The target, a DinB-like domain-containing protein from Chloroflexota: MPTRDENLATVRRIRNDLTGLLEGMDYCLDWRDGENWCAREVLYHLVDTPEGGIGSVIAGVLDGTRDEITILPDANNMTPERMAADIDEVLAGPLTILQTAEDAIAAASDADFADKTAMAHLPHRDIHETRTAQAFIDGLERHWGEHLNQLRTIRETLGV

The starting antibody Fv, heavy and light variable domains: VH: QVQLVQSGAEVKKPGASVKVSCKASGYTFTSYDMQWVRQAPGQGLEWMGEILIKEGIKEYTENFKDRVTMTRDTSTSTVYMELSSLRSEDTAVYYCAREDVLLLFPFFLDVWGQGTLVTVSS VL: DIQMTQSPSSLSASVGDRVTITCGASENVKGFLNWYQQKPGKAPKLLIYGADNLYDGVPSRFSGSGSGTDFTLTISSLQPEDFATYYCQNAFNMPETFGQGTKVEIK

Predicted complex (target, then binder):
């Protein structure tokens, strides 16, 4: 079972990777390889999945204020404001989500990661399963890791 | 009902390319991803890569990244895998498999195509 | 890359036997491990996802356990239709590698 300090290290590593991958990308947010998502779409997908962001889910499970979450796929709602946002604005959402998760993990005991739970609903698959706070942190690591790899591929293709 | 139907068997010479199709039906194509897995005769399963159907992002293993291309056509609900510079050791059954998108939870391959035998011989 | 090592590579068993197959990961994959069954000439079939979740339609004699690096598939009472090859798969990160397989044969 990961300790509080191990979970903090995970979130901090994700933040460092994200900021590093977006360095120098301010003019490339909308570049896309054919039908693939651009960096802007990837980043707003992280903000929208799950609704309200994963940081508030982790925080609510750890502090006991949240005992249910519904997770829907495929969000990255592109409003005119989001399409016009500069790189600092585009990064603000993901960075706030990571800070929320970090603050919640910092306030928790090692036992909380296994002992705090919520019911996760995936209605498109009719899945309703209890998950620990640790499972949501592990899910953050896996899901954001996948999308950080997408950003890495975009960056490599552009030669940035 | 949910079904992946692959193109038929192929015989190729070394150095050629092969393009295998995988047509999906019975579900919302853009709500799931797709993986490709091959199996040489008498051998185990080898993961080749995946394509994220909605996002269009492709990820390949190191062994295949220089020779494989995965694409999708959302208008026909079809995924393609093209392998170039074929060698005799590429003789295998190639499977497409639907990856269930659970986002924050474990992924799994719940529906598989019937497989496409590709034989590479001189 | 995460290496997935199954043990044993093969086994012989009789109908009614309890069969246990292990899968070891070279790195922590959390609970993100899947099990598949494959019969000769057929595509694999999903049995267990996320280490211990039984996929719909899979008989209850199949179960999975483990987390981190050590995982187990158990068949509580082997049936004639269970003679097959079983594979584990890393589902935590890319590449989502498979174990080398465990062949279960009739004794």
């Amino acid at each position: 079972m990961p300790t509080r300090d191990e979970n903090l290290a995970t979130v901090r590593r994700i933040r460092n990777d994200l900021t590093g991958l977006l360095e120098g990308m301010d003019y490339c947010l909308d570049w896309r390889d054919g039908e693939n998502w651009c960096a802007r779409e990837v980043l707003y997908h992280l903000v929208d999945t799950p609704e309200g962001g994963i940081g508030s889910v982790i925080a609510g499970v750890l502090d006991g204020t949240r005992d249910e979450i519904t997770i829907l796929p495929d969000a990255n709602n592109m409003t005119p404001e989001r399409m016009a946002a500069d790189i600092d604005e585009v990064l603000a959402g993901p960075l706030t989500i990571l800070q929320t998760a970090e603050d919640a993990i910092a306030a928790a005991s090692d036992a909380d990661f296994a002992d705090k739970t919520a019911m996760a609903h995936l209605p498109h698959r009719d899945i309703h399963e209890t998950r620990t706070a640790q499972a949501f942190i592990d899910g953050l690591e896996r899901h954001w890791g996948e999308h950080l790899n997408q950003l890495r591929t975009i960056r490599e293709t552009l030669g940035v | 009902q949910v079904q992946l139907v692959q193109s038929g068997a192929e015989v190729k010479k070394p150095g050629a390319s092969v393009k295998v199709s995988c047509k999906a039906s019975g579900y919302t194509f853009t709500s799931y991803d797709m993986q490709w897995v091959r199996q040489a005769p008498g051998q185990g399963l080898e993961w080749m890569g995946e394509i994220l159907i909605k996002e269009g992002i492709k990820e390949y293993t190191e062994n295949f990244k220089d020779r494989v291309t995965m694409t999708r056509d959302t208008s026909t609900s079809t995924v393609y895998m093209e392998l170039s510079s074929l060698r005799s050791e590429d003789t295998a059954v190639y499977y497409c498999a639907r990856e269930d998108v659970l986002l924050l939870f474990p992924f799994f391959l719940d529906v598989w195509g019937q497989g496409t035998l590709v034989t590479v011989s001189s | 890359d995460i290496q997935m090592t199954q043990s044993p590579s093969s086994l012989s068993a009789s109908v009614g036997d309890r069969v246990t197959i292990t899968c070891g990961a070279s790195e922590n994959v959390k609970g993100f491990l899947n099990w598949y069954q494959q019969k000769p000439g057929k595509a694999p079939k999903l049995l267990i996802y996320g280490a211990d979740n039984l996929y719909d339609g899979v008989p209850s004699r199949f179960s999975g356990s483990g987390s981190g690096t050590d995982f187990t598939l158990t068949i509580s009472s082997l049936q004639p239709e269970d003679f097959a090859t079983y594979y584990c798969q890393n589902a935590f990160n890319m590449p989502e590698t498979f174990g080398q397989g465990t062949k279960v044969e009739i004794k």

The site centres on a helix carrying Asp138, Glu141, Arg142 and Glu146. Beside it lies a largely nonpolar patch around Pro50, Ile54 and Ile71, then strands bearing Leu122, Glu129 and Arg131, with Arg125 in a loop. The heavy chain's CDR-H3 covers the patch, its CDR-H2 reaches Trp37 and Gln150, and the light chain meets the charged helix and Glu129.

Binder residues carry the prefix H: or L:, target residues carry none, and numbering runs sequentially along each chain rather than by an antibody scheme. Every binding label here rests on the evaluation of a predicted interface, so structures and outcomes alike are computed, not measured. Each candidate is built on, and compared with, the best design so far, called the reference.

The first candidate combines H:p.Phe107Tyr with L:p.Tyr49Arg and is a better predicted binder. In the light framework, the tyrosine's hydrogen bond to Glu129 becomes a salt bridge, and the arginine also packs on Ile127, though it lies near the like-charged Arg131. H:Tyr107, in CDR-H3, rests against Arg142 as the phenylalanine did. Arg142 gains backbone hydrogen bonds from L:Ala91 and L:Phe92 and a salt bridge with L:Glu96, while CDR-H2 loses backbone bonds to Asn36 and Trp37. Both swaps enter the reference.

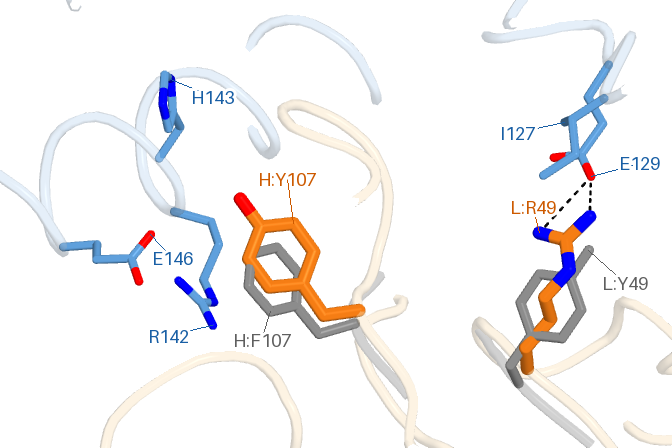
L:p.Tyr49Arg and H:p.Phe107Tyr near Ile127, Glu129 and Arg142, with old side chains gray, new ones orange and target residues blue. These views use one predicted model apiece and draw its polar contacts as dashes; the text counts only contacts that most of the models share.

With H:p.Gly56His and H:p.Ile57Leu, both in CDR-H2, the prediction is essentially unchanged. Histidine only grazes Asn36, as glycine does, and leucine takes over the packing on Gln150. Neither finds a new partner, and neither is kept.

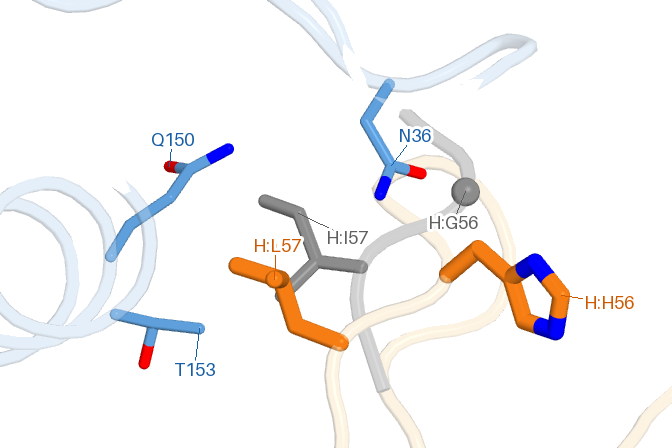
H:p.Gly56His and H:p.Ile57Leu beside Asn36, Gln150 and Thr153.

H:p.Leu103Phe and H:p.Phe105Ile, in CDR-H3, rank about level with the reference. H:Phe103 keeps Thr49 and Ile71 and adds His143. H:Ile105 holds only Leu122, giving up the ring's contacts with Ile71, Ala120, Glu129 and Arg131. Gain and loss may cancel, or those ring contacts may matter little. The reference stands.

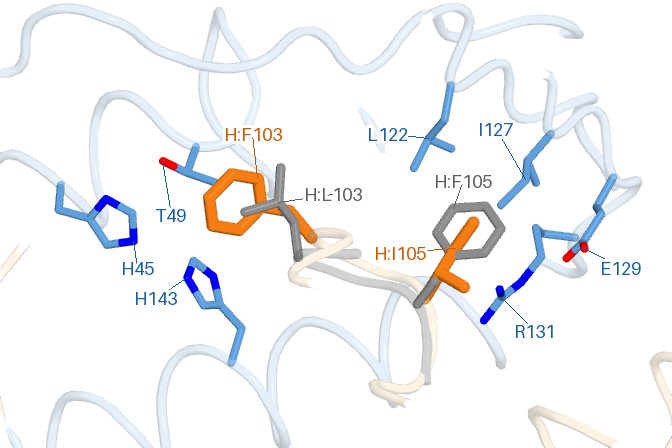
H:p.Leu103Phe and H:p.Phe105Ile with Thr49, Leu122, Arg131 and His143.

Reverting one swap, H:p.Tyr107Phe, makes no appreciable difference to the prediction. Either ring packs on Arg142, although the bonds from L:Ala91, L:Phe92 and L:Glu96 to that arginine disappear. The hydroxyl thus seems dispensable, which points to L:Arg49 as the source of the earlier gain. H:Tyr107 stays.

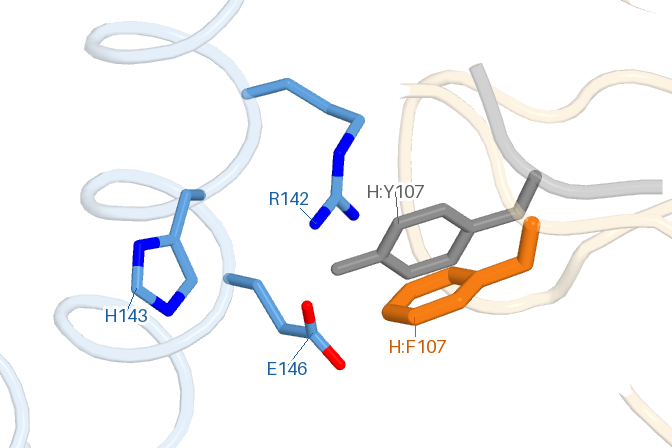
H:p.Tyr107Phe next to Arg142, His143 and Glu146.

When H:p.Phe105Asp is paired with L:p.Lys30Asn, the modelled interface deteriorates sharply. The antibody can no longer be placed reliably, so there are no new contacts to read. One swap puts a charge where a ring lay against Ile71, Ala120 and Leu122. The other removes the CDR-L1 lysine that packed on Asp138 and paired with Glu141. Either could be responsible, and both are discarded.

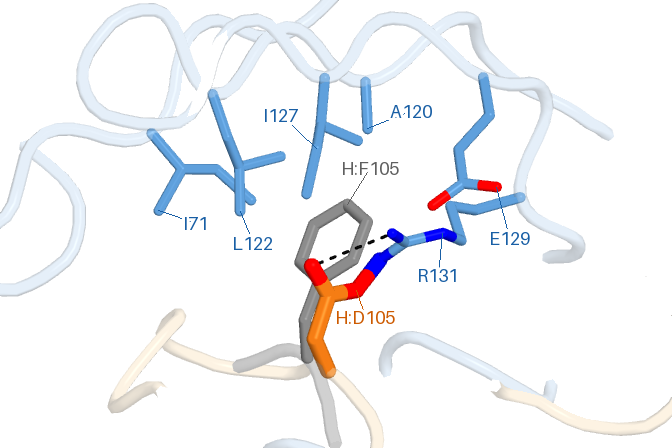
H:p.Phe105Asp with Ile71, Ala120, Leu122 and Arg131.

The candidate carrying H:p.Ile57Asn and H:p.Phe105Leu comes out ahead in the prediction. Asparagine still packs on Gln150, and a polar side chain may suit that polar neighbour. Leucine retains Leu122 and Arg131 but lets go of Ile71, Ala120 and Glu129. The contacts do not explain the gain or show which swap supplies it. The pair becomes part of the reference.

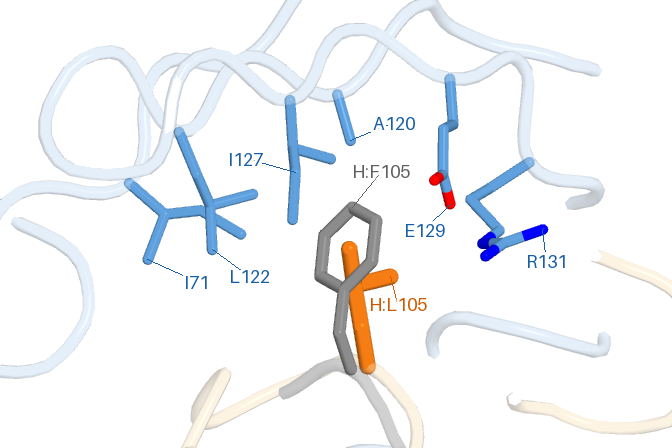
H:p.Phe105Leu with Ile71, Leu122, Glu129 and Arg131.

H:p.Leu52Tyr together with L:p.Phe32Leu gives a far poorer predicted binder. In CDR-H2, tyrosine loses most of the leucine's contact with Glu146. In CDR-L1, leucine scarcely reaches Asp138 and Arg142, where the ring had packed, and L:Phe92 also comes off Arg142. Aromatic faces pack well against arginine, so uncovering it is a plausible cost, though the two swaps cannot be separated. Neither is retained.

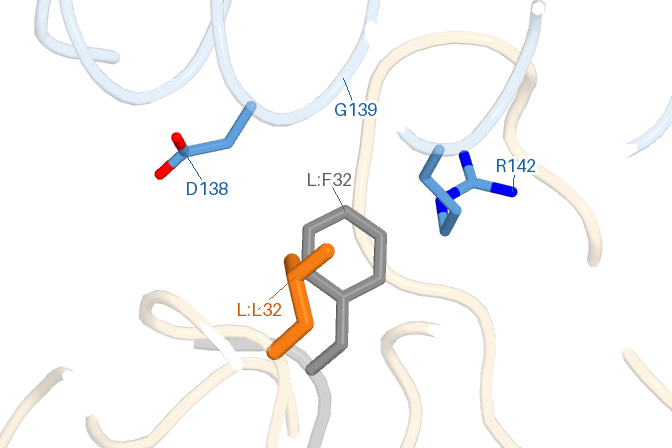
L:p.Phe32Leu facing Asp138, Gly139 and Arg142.

For H:p.Leu104Asn with L:p.Phe92Tyr, the modelled interaction gets much weaker. H:Leu104, in CDR-H3, sits against Pro50, Ile54 and Ile71. Asparagine keeps only Ile54 of these, turning to Gly139 and hydrogen-bonding to His143. In CDR-L3, tyrosine gains a hydrogen bond to Glu141 and keeps the backbone bond to Arg142, but stops packing on that arginine. The new polar bonds apparently cannot repay the lost packing, and the reference is unchanged.

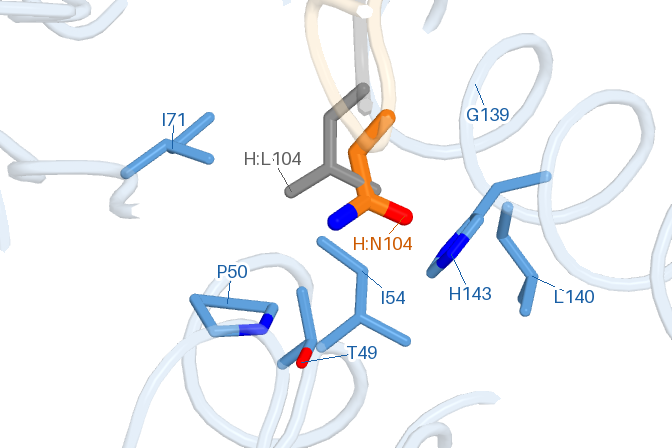
H:p.Leu104Asn among Pro50, Ile54, Ile71 and His143.

Next, H:p.Tyr32Leu and L:p.Lys30Tyr rank far worse. In CDR-H1, leucine still touches Arg125 but cannot hydrogen-bond to it, and the backbone bond from H:Ser31 goes too. L:Tyr30 trades the salt bridge with Glu141 for a neutral hydrogen bond and leaves Asp138. Small packing gains in CDR-H3 do not compensate. Both swaps loosen the hold on charged residues, so either may be at fault, and both are dropped.

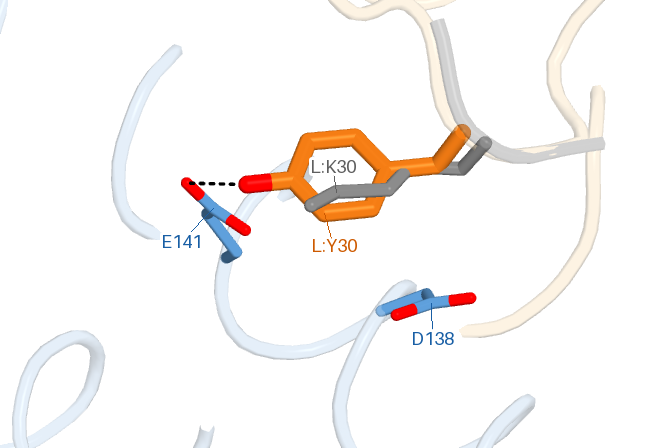
L:p.Lys30Tyr opposite Asp138 and Glu141.

With H:p.Asn57His alone, the modelled interface improves. Histidine keeps the packing on Gln150 and extends to Thr153, which isoleucine, leucine and asparagine do not pack on. Its polar ring probably helps by covering more of this polar stretch of helix. H:His57 joins the reference.

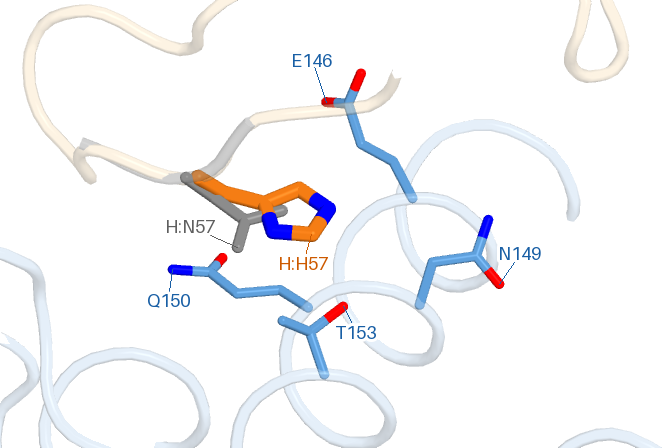
H:p.Asn57His alongside Asn149, Gln150 and Thr153.

In CDR-L2, L:p.Asp52Arg and L:p.Asn53His leave the predicted ranking about where it was. The aspartate has no steady partner, and arginine merely brushes Thr130. Histidine packs on Glu129 and Arg131, but of the asparagine's hydrogen bonds to them it keeps only that to Arg131. This looks like an even trade, and it is not adopted.

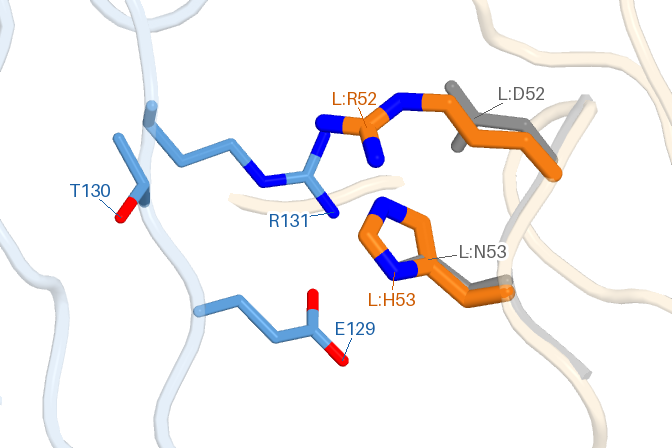
L:p.Asp52Arg and L:p.Asn53His near Glu129, Thr130 and Arg131.

The single swap L:p.Phe92Gln comes out far behind in the prediction. The backbone hydrogen bond to Arg142 survives, but the packing on Glu141 and Arg142 vanishes. The side chain's cover therefore appears to be what counts, consistent with the tyrosine variant, which also lost its packing on Arg142. Phenylalanine remains.

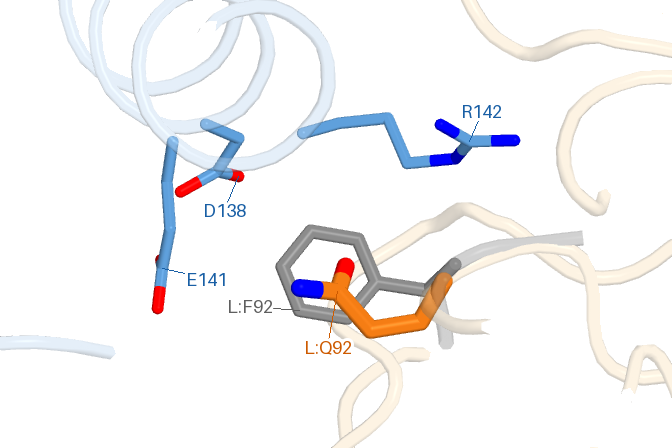
L:p.Phe92Gln with Asp138, Glu141 and Arg142.

H:p.Ser31Asp plus H:p.Leu104Phe is a comparable predicted binder. Despite its complementary charge, the CDR-H1 aspartate hardly meets Arg125, and the serine's backbone bond is lost. H:Phe104 keeps Pro50 and Ile54, exchanging Ile71 and Phe136 for Thr49, Gly139, Leu140 and His143. The patch seems to accept a larger nonpolar group without rewarding it, and the reference holds.

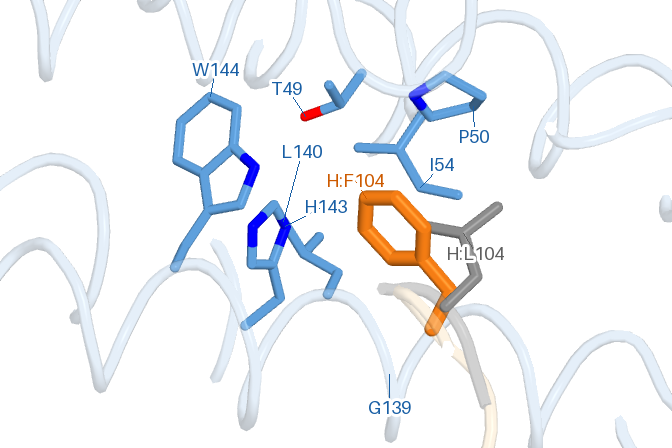
H:p.Leu104Phe among Thr49, Pro50, Ile54, Leu140 and His143.

With H:p.Glu55Tyr and L:p.Arg49Trp, the modelled interaction gets weaker. The CDR-H2 tyrosine still packs on Trp37, but loses the backbone hydrogen bond to it and the contact with His147. Tryptophan lies against Glu129 with no charge to pair with it. Both losses are credible causes, and neither swap goes forward.

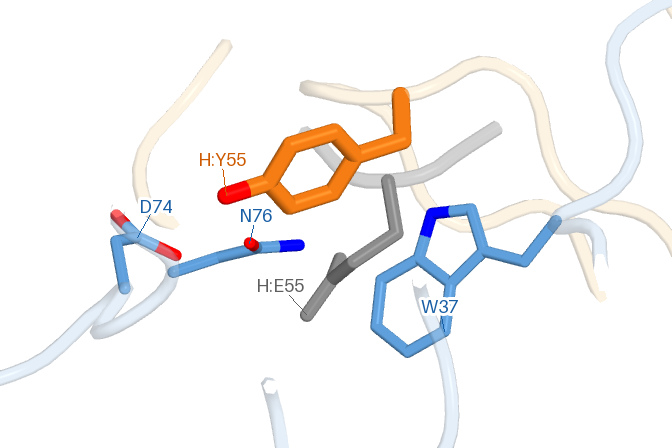
H:p.Glu55Tyr near Trp37, Asp74 and Asn76, with the old binder laid onto the new pose.

On its own, H:p.Leu52Phe ranks worse. The ring packs on Glu146 as leucine does, but its surroundings shift: H:Glu55 leaves His147 and approaches the like-charged Glu146, and H:Glu99 loses a salt bridge with Arg142. Together with the tyrosine tried here, this suggests that an aromatic ring is too bulky for the spot. Leucine stays.

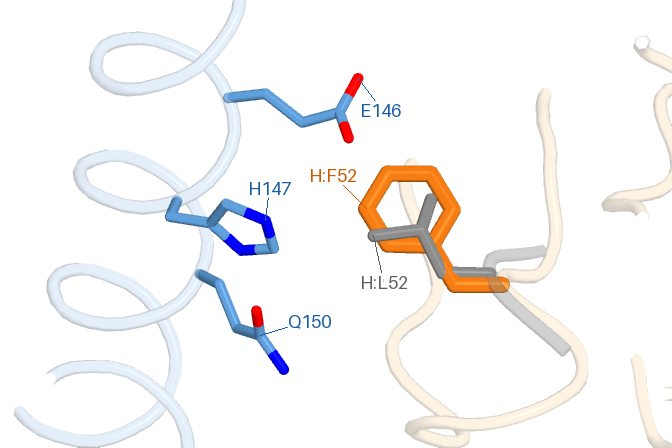
H:p.Leu52Phe against Glu146, His147 and Gln150.

Under H:p.Leu105Met, the modelled interaction holds steady. Methionine keeps Leu122 and Arg131 and stretches to Ile127 and Glu129. As with phenylalanine here, touching more of the strands brings no evident benefit, so leucine is retained.

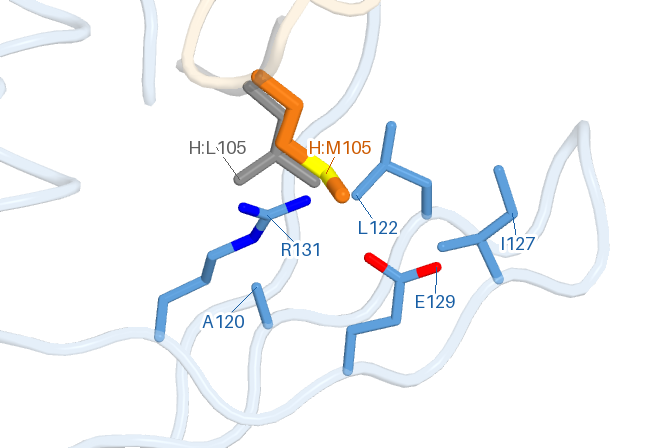
H:p.Leu105Met with Leu122, Ile127, Glu129 and Arg131.

Combining H:p.Leu104Phe with L:p.Arg49Tyr yields a poorer predicted binder. H:Phe104 makes the same contacts as in the earlier candidate that ranked level, while L:Tyr49 reduces the salt bridge with Glu129 to a hydrogen bond. The lost charge is the likelier cause, in agreement with the tryptophan variant and the first candidate. Neither swap is kept.

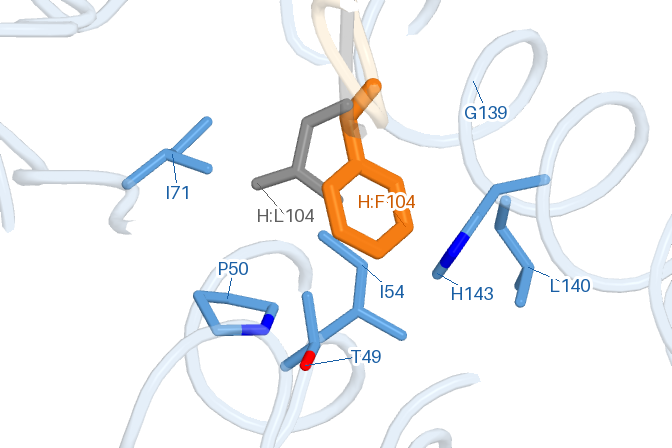
H:p.Leu104Phe with Pro50, Ile54, Ile71 and His143.

The best design overall is the reference established by H:p.Asn57His. It differs from the start by H:p.Ile57His, H:p.Phe105Leu, H:p.Phe107Tyr and L:p.Tyr49Arg, and is a far better predicted binder, with a confidently modelled interface.

Its sequence: VH: QVQLVQSGAEVKKPGASVKVSCKASGYTFTSYDMQWVRQAPGQGLEWMGEILIKEGHKEYTENFKDRVTMTRDTSTSTVYMELSSLRSEDTAVYYCAREDVLLLLPYFLDVWGQGTLVTVSS VL: DIQMTQSPSSLSASVGDRVTITCGASENVKGFLNWYQQKPGKAPKLLIRGADNLYDGVPSRFSGSGSGTDFTLTISSLQPEDFATYYCQNAFNMPETFGQGTKVEIK

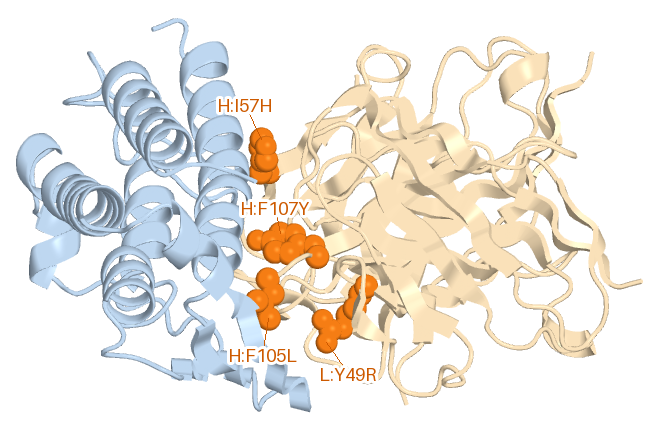
The whole final complex, with the target pale blue, the binder pale orange and side chains that differ from the start as orange spheres.

Against this target, the predictions favor aromatic cover over Asp138, Glu141 and Arg142, most clearly from L:Phe92 and probably from L:Phe32, with either ring serving at H:107. They favor a positive charge at L:49 facing Glu129, and histidine at H:57 spanning Gln150 and Thr153. The patch around Pro50 and Ile54 suits leucine or phenylalanine at H:104, while Leu122 suits a medium nonpolar side chain at H:105. L:Lys30 opposite Glu141, H:Tyr32 on Arg125 and H:Glu55 by Trp37 look worth preserving, although each was changed only alongside another swap.

The predictions disfavor aromatic bulk at H:52 and, less certainly, polar or charged side chains at H:104 and H:105. Above all, candidates that give up packing on Arg142, or a salt bridge to Glu129 or Glu141, come out behind in the prediction even when a new hydrogen bond takes its place.